Mutating a minibinder against isoprene-epoxide–glutathione S-transferase

Our target is isoprene-epoxide–glutathione S-transferase from Rhodococcus sp.

Its sequence is: MITVYGYVPAWGIPDISPYVTKVVNYLSFTGIEFEYKTQDLATLDQDSPHGKLPYIVDSDGTKVGDSNTIIEYLKNKFGDKLDADLSKQQLAQALAFHRLIEEHLYWSGIIQARWQDDAGWETYIPFIVQGAEVTPEMRVGLDAFRARILDGFNGQGMGRRSEEVVAEFFRADIDALSDFLDDKPFILGDKVHSIDASLYSTLRHIADQPQQWLGSGYVQTKPNLVDYLERIRKQYDI

The starting minibinder, our first template, is: SYEDLSPEERRRADLQRALRNTLLALAFEYMAAFGPDEGSDTPEQRRERAEVRAAMDKVRAALRELE

All the structures and binding outcomes here are computed predictions, not measurements.

The first candidate carries the binder mutations N21L, E29H and F34Q, and its predicted affinity is higher. In the binder's loop, F34 lay against target H50, G51 and K52; the amide of Q34 now hydrogen bonds to the backbone of H50 and G51, though a backbone bond to target R148 goes. On the first helix, H29 sits closer to target V140 and G141 than E29 did, while L21 only grazes target T135 and M138, where N21 packed. The mutations share the credit, and this candidate becomes the template.

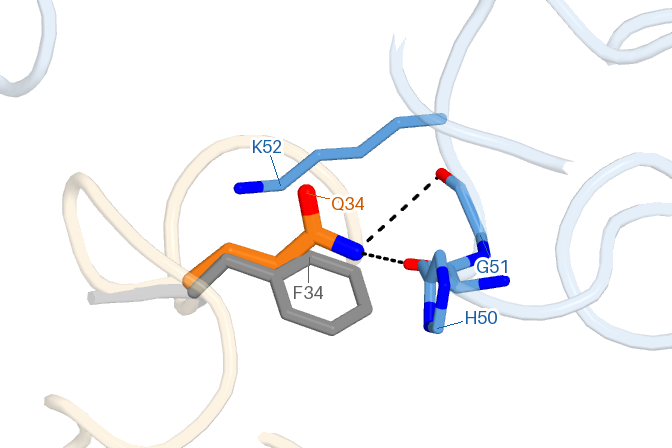
Here is F34Q beside target H50, G51 and K52, with the old side chain in gray, the new one in orange and the target's residues in blue. Throughout, dashed lines are the polar contacts of just the one model drawn; the text counts only contacts that most of the models share.

Next come L23V and R49M, which are predicted to improve binding slightly. The smaller V23 rests on target A42 just as leucine did, and position 49, on the second helix, has no lasting contact before or after. Binder L21 also settles against target E133 and M138, which may account for the small gain. We carry both mutations forward.

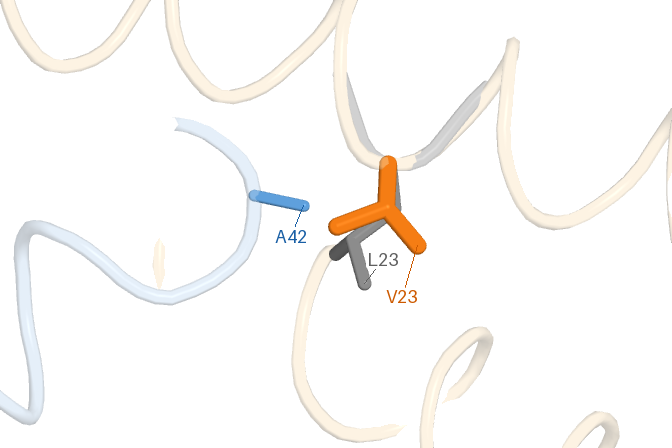
L23V is shown next to target A42.

Now take E38P alone, which is expected to help. In the binder's loop, E38 touched target H50, G65 and D66 and hydrogen bonded to the D66 backbone, but it also held its negative charge near that aspartate. Proline keeps the H50 contact and carries no charge, so relief of repulsion is a plausible explanation, perhaps along with a stiffer loop. P38 joins the template.

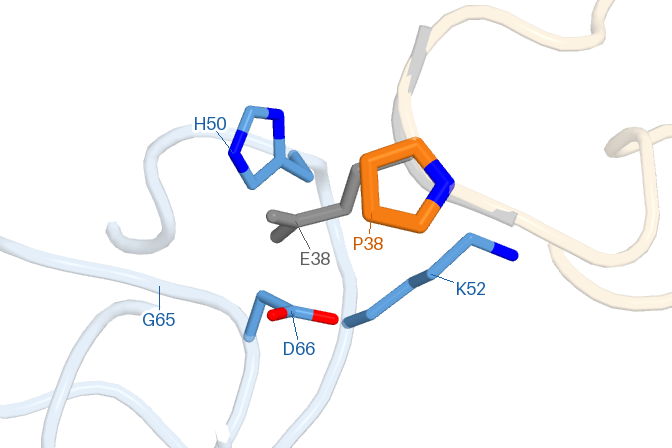
E38P appears with target H50, K52, G65 and D66.

With R20Y, predicted affinity is far lower. R20, on the first helix, had no consistent partner on the target, yet with tyrosine there the binder can no longer be placed reliably. The contacts do not explain this result, and we keep the template.

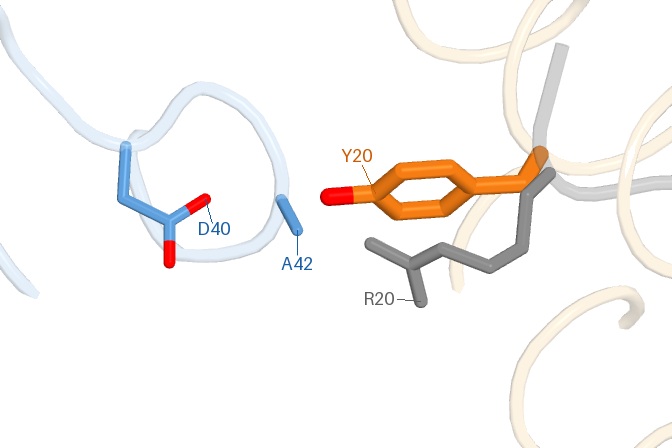
R20Y is drawn near target D40 and A42, with the old binder superimposed on the new pose.

Pairing R17H with A32E is predicted to impair binding severely. In the template, R17 forms a salt bridge with target E133, and A32 fits against target A144 and F145. The candidate's position is too uncertain to read new contacts from. Losing the salt bridge could be responsible, as could forcing a larger, charged side chain onto a nonpolar patch. Neither mutation is kept.

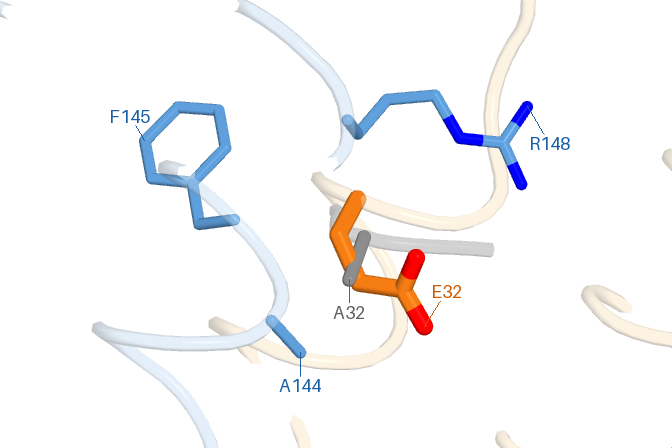
A32E is shown with target A144, F145 and R148.

The candidate with H29L and P38H is expected to be a much weaker binder. It replaces the histidine that lies on target V140 and G141 and the proline that meets target H50. No trustworthy arrangement of the complex emerges, so we cannot tell which change matters more. The template stands.

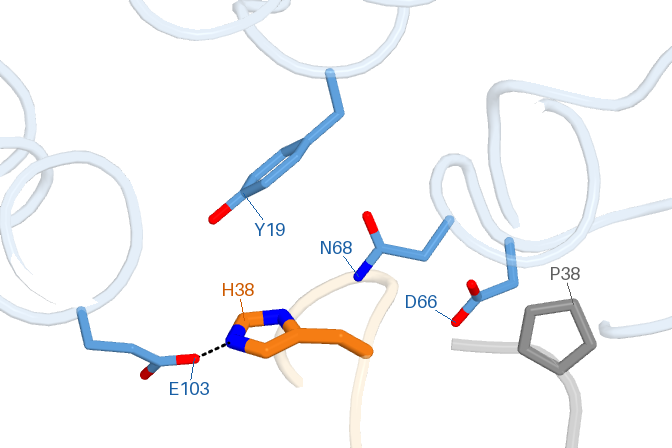
P38H appears with target Y19, D66, N68 and E103, the old binder overlaid on the new pose.

What about R20N, M31F and R60Q together? They are expected to hurt a great deal. R20 has no regular contact, but M31 leans on target F145, and R60 makes a salt bridge with target D45 and a hydrogen bond to the backbone of target A42. A rigid ring may not fit where flexible methionine does, and glutamine lacks arginine's charge, but the new binding mode is too uncertain to check either idea. We set this candidate aside.

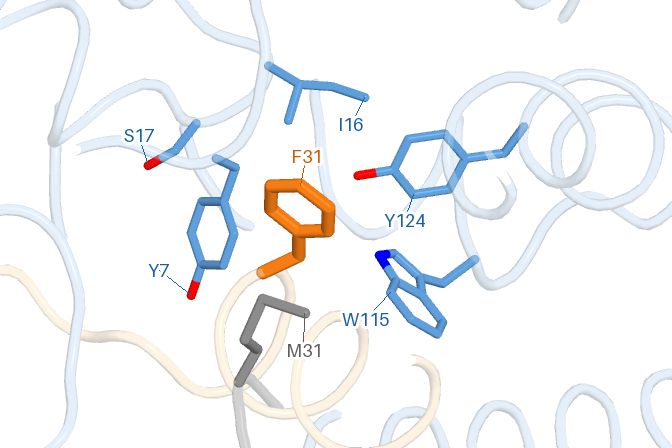
M31F is drawn with target Y7, I16, S17, W115 and Y124, the old binder aligned to the new pose.

With R10Q, R20Y and M56K, predicted affinity is about the same. Positions 10 and 20 make no sustained contact either way. M56 only brushed the target, whereas K56 forms a salt bridge with target D45 and bonds to the backbone of target A42. Binder R60 loses those very interactions, so one positive side chain seems simply to stand in for another. The template is unchanged.

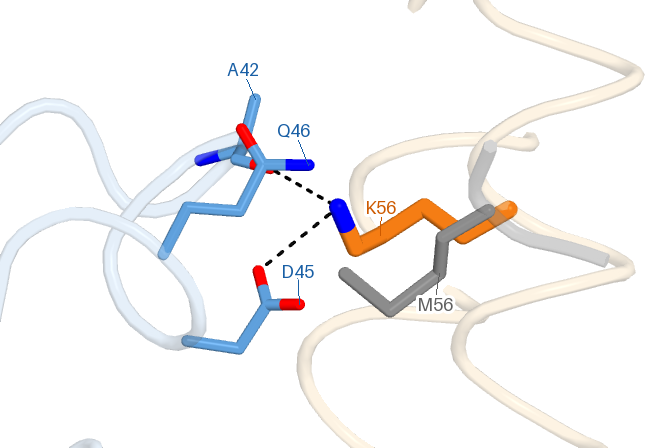
M56K is shown beside target A42, D45 and Q46.

Combining R20Y with E44A is predicted to improve binding. Where R20 had no partner, Y20 now hydrogen bonds to target D40 and rests on target A42, a natural role for a ring bearing a hydroxyl. Be careful with that story, though. R20Y alone was predicted to hurt badly on this same template, and the only difference is E44A, at a second-helix position that engages the target in neither form. The contacts do not tell us why it matters. Both mutations enter the template.

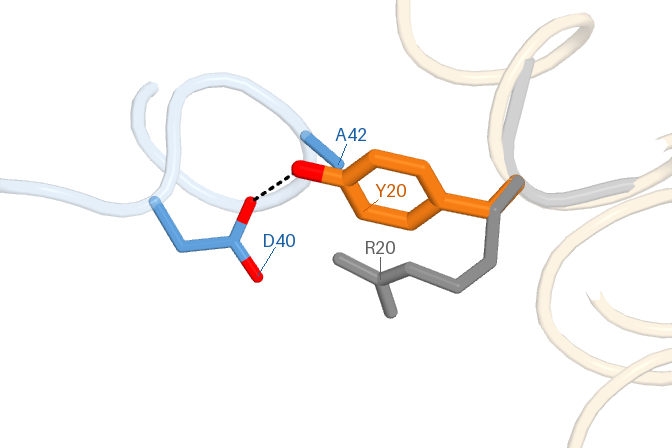
R20Y appears alongside target D40 and A42.

R10Q and E65A leave predicted binding essentially unchanged. Position 10 on the first helix and position 65 on the second hold no stable contact before or after. Binder M31 picks up target L41, and the backbone of binder A32 bonds to target R148, with no evident benefit. We stay with the template.

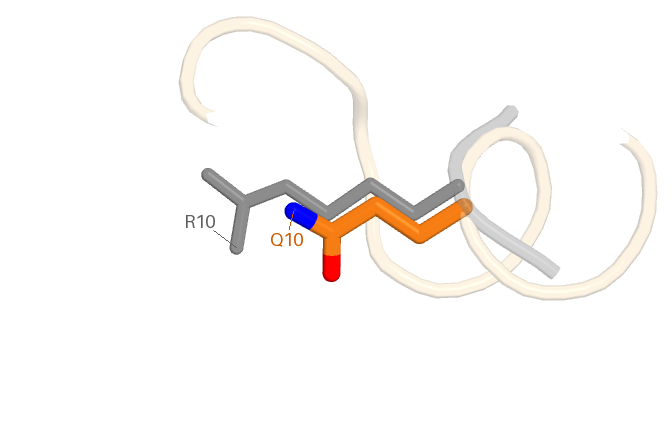
R10Q is shown with no target residue near enough to draw.

For L24H, F28W and P36D, predicted affinity is much lower. In the template, L24 lies against target L41 and M138, and F28 nestles among target L41, I128, V129, M138, G141 and L142, while P36 merely skims target K52 and R148. The candidate has no dependable docked position. A polar histidine and a bulkier tryptophan could each disturb that hydrophobic cluster, but no mutation is isolated here, and we keep none.

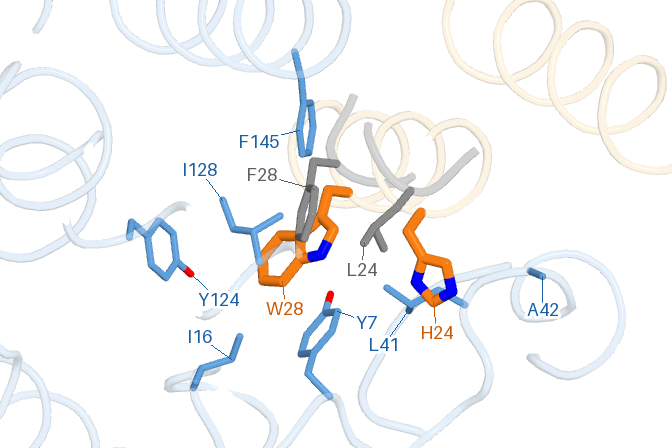
F28W and L24H are drawn with target Y7, I16, L41, A42, Y124, I128 and F145, the old binder superimposed on the new pose.

In the loop, Q34M and D37N are expected to make little difference. M34 gives up glutamine's hydrogen bonds to the backbone of target H50 and G51, but it lies against target G51 and K52, and its own backbone bonds to target R148. These changes may offset each other. N37 loses only a faint touch on target K52. The template keeps Q34 and D37.

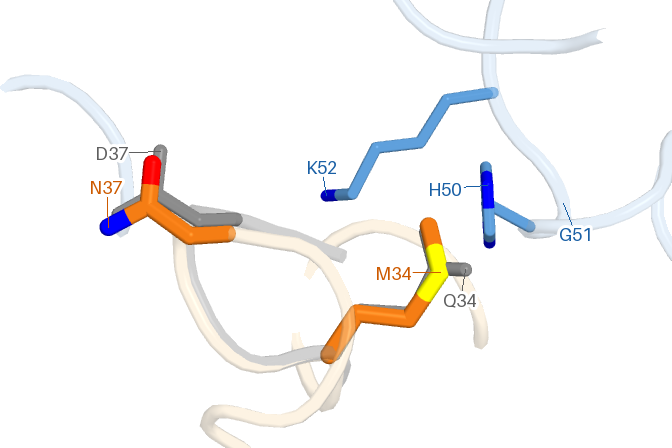
Q34M and D37N appear with target H50, G51 and K52.

A25F with A32G is predicted to impair binding sharply. F25 keeps alanine's contacts with target E137 and M138 and spreads onto target V140 and G141, which binder H29 then loses. G32, lacking a methyl group, hardly reaches target A144 and F145. The ring may be crowding out its neighbour, and glycine may both leave a gap and loosen the helix. We retain both alanines.

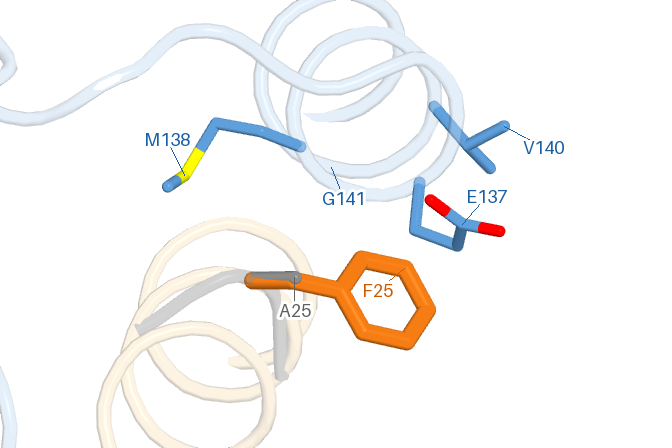
A25F is shown against target E137, M138, V140 and G141.

On its own, H29F gives what is expected to be a weaker binder. Phenylalanine covers target V140 and G141 just as histidine did, and contacts even appear elsewhere, including a hydrogen bond from binder Q34 to target K52. So the contacts offer no clear reason, although the site may prefer a smaller, more polar ring. H29 stays.

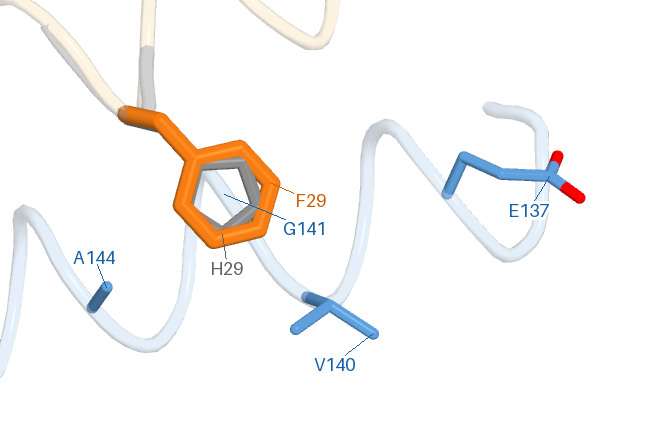
H29F is drawn with target E137, V140, G141 and A144.

Together, L21N, L24I and Q34M are expected to hurt. N21 still meets target T135 and M138, and I24 adds target A42 to leucine's partners, while M34 loses the hydrogen bonds to target H50 and G51. Elsewhere, binder F28 parts from target M138, and binder A32 from target F145. Since Q34M was tolerated alongside D37N, we might suspect that the helix mutations disturb the packing, but this candidate cannot settle it. We keep the template.

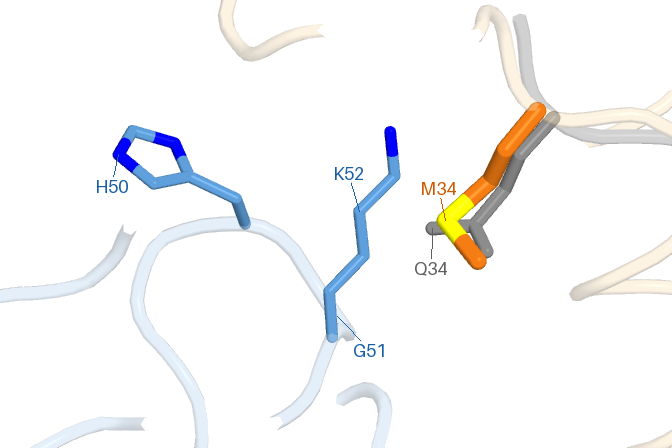
Q34M appears next to target H50, G51 and K52.

With the single mutation F28L, predicted affinity is lower. Leucine still touches target M138, G141 and L142, but it no longer reaches target L41, I128 and V129. Binder L21 and L24 also lose their hold on target M138. Being hydrophobic is apparently not enough here, and the pocket seems to need the reach of the phenyl ring. F28 remains.

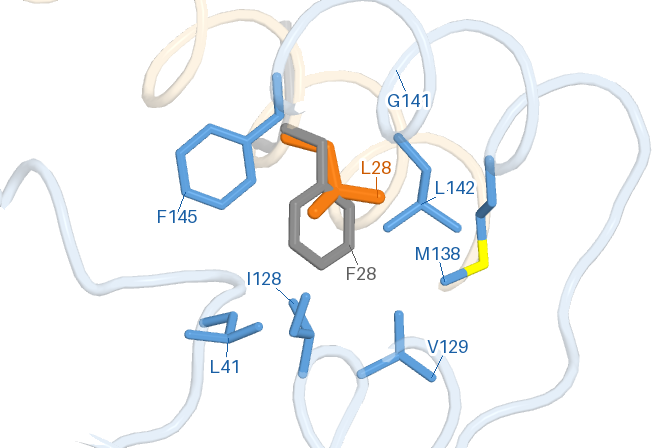
F28L is shown among target L41, I128, V129, M138, G141, L142 and F145.

Back in the loop, G35P and P36F are predicted to impair binding. P35 preserves glycine's backbone hydrogen bond to target K52. Where P36 made only glancing contact, F36 adds its own backbone bond to K52 and lies on target R148 and G152. However, binder A32 loses target F145, and binder P38 loses a contact it has in the template with target D66. Moving the proline may reshape the loop at a cost the new contacts do not repay, and we drop both mutations.

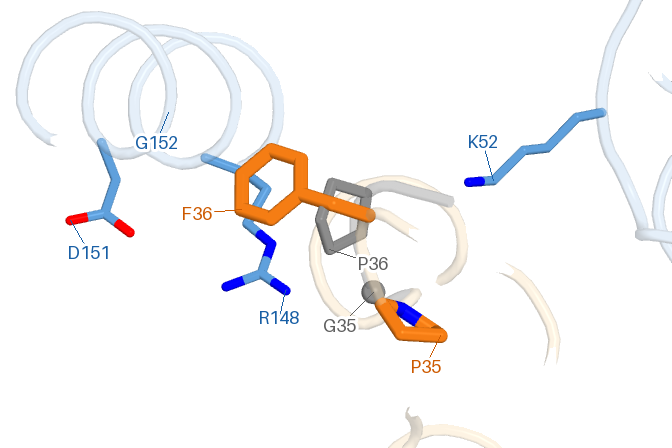
P36F and G35P are drawn with target K52, R148, D151 and G152.

The best design overall is therefore the template that emerged from R20Y and E44A. It carries R20Y, N21L, L23V, E29H, F34Q, E38P, E44A and R49M. Its predicted affinity is far higher than that of the starting design, and its interface is modelled with confidence.

Its sequence is: SYEDLSPEERRRADLQRALYLTVLALAFHYMAAQGPDPGSDTPAQRREMAEVRAAMDKVRAALRELE

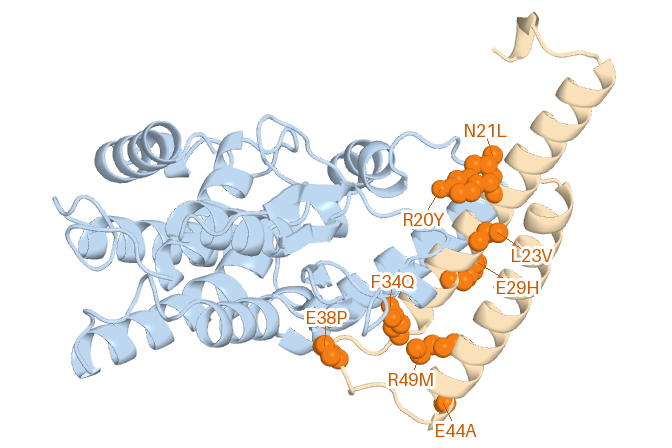
The whole final complex is shown with the target in pale blue, the binder in pale orange and the side chains that differ from the start as orange spheres.

So what does this target want from a binder? The predictions favor a first helix with a closely fitted hydrophobic face. At its centre is F28, reaching toward target L41, I128 and V129, with L21 and L24 on target M138 and M31 on target F145. Around these, they favor small alanines at 25 and 32 and histidine over phenylalanine at 29. Of these positions, only 28 and 29 were changed singly, so the other preferences are less certain.

Beyond that face, the predictions favor matching the target's polar groups. The best design sets R17 against target E133, and R53 and R60 against target D45. Its loop offers hydrogen bonds from Q34 and the G35 backbone to the target stretch from H50 to K52, although methionine at 34 can be tolerated, and it places an uncharged proline at 38. Y20 can reach target D40, but it is favored only in the company of E44A.

As for what to avoid, the predictions argue against a negative charge near target D66, a smaller side chain at 28 and, more tentatively, added bulk or polarity in the snug hydrophobic face or a shifted proline in the loop. Whenever a mutation gains a contact, look at what its neighbours lose.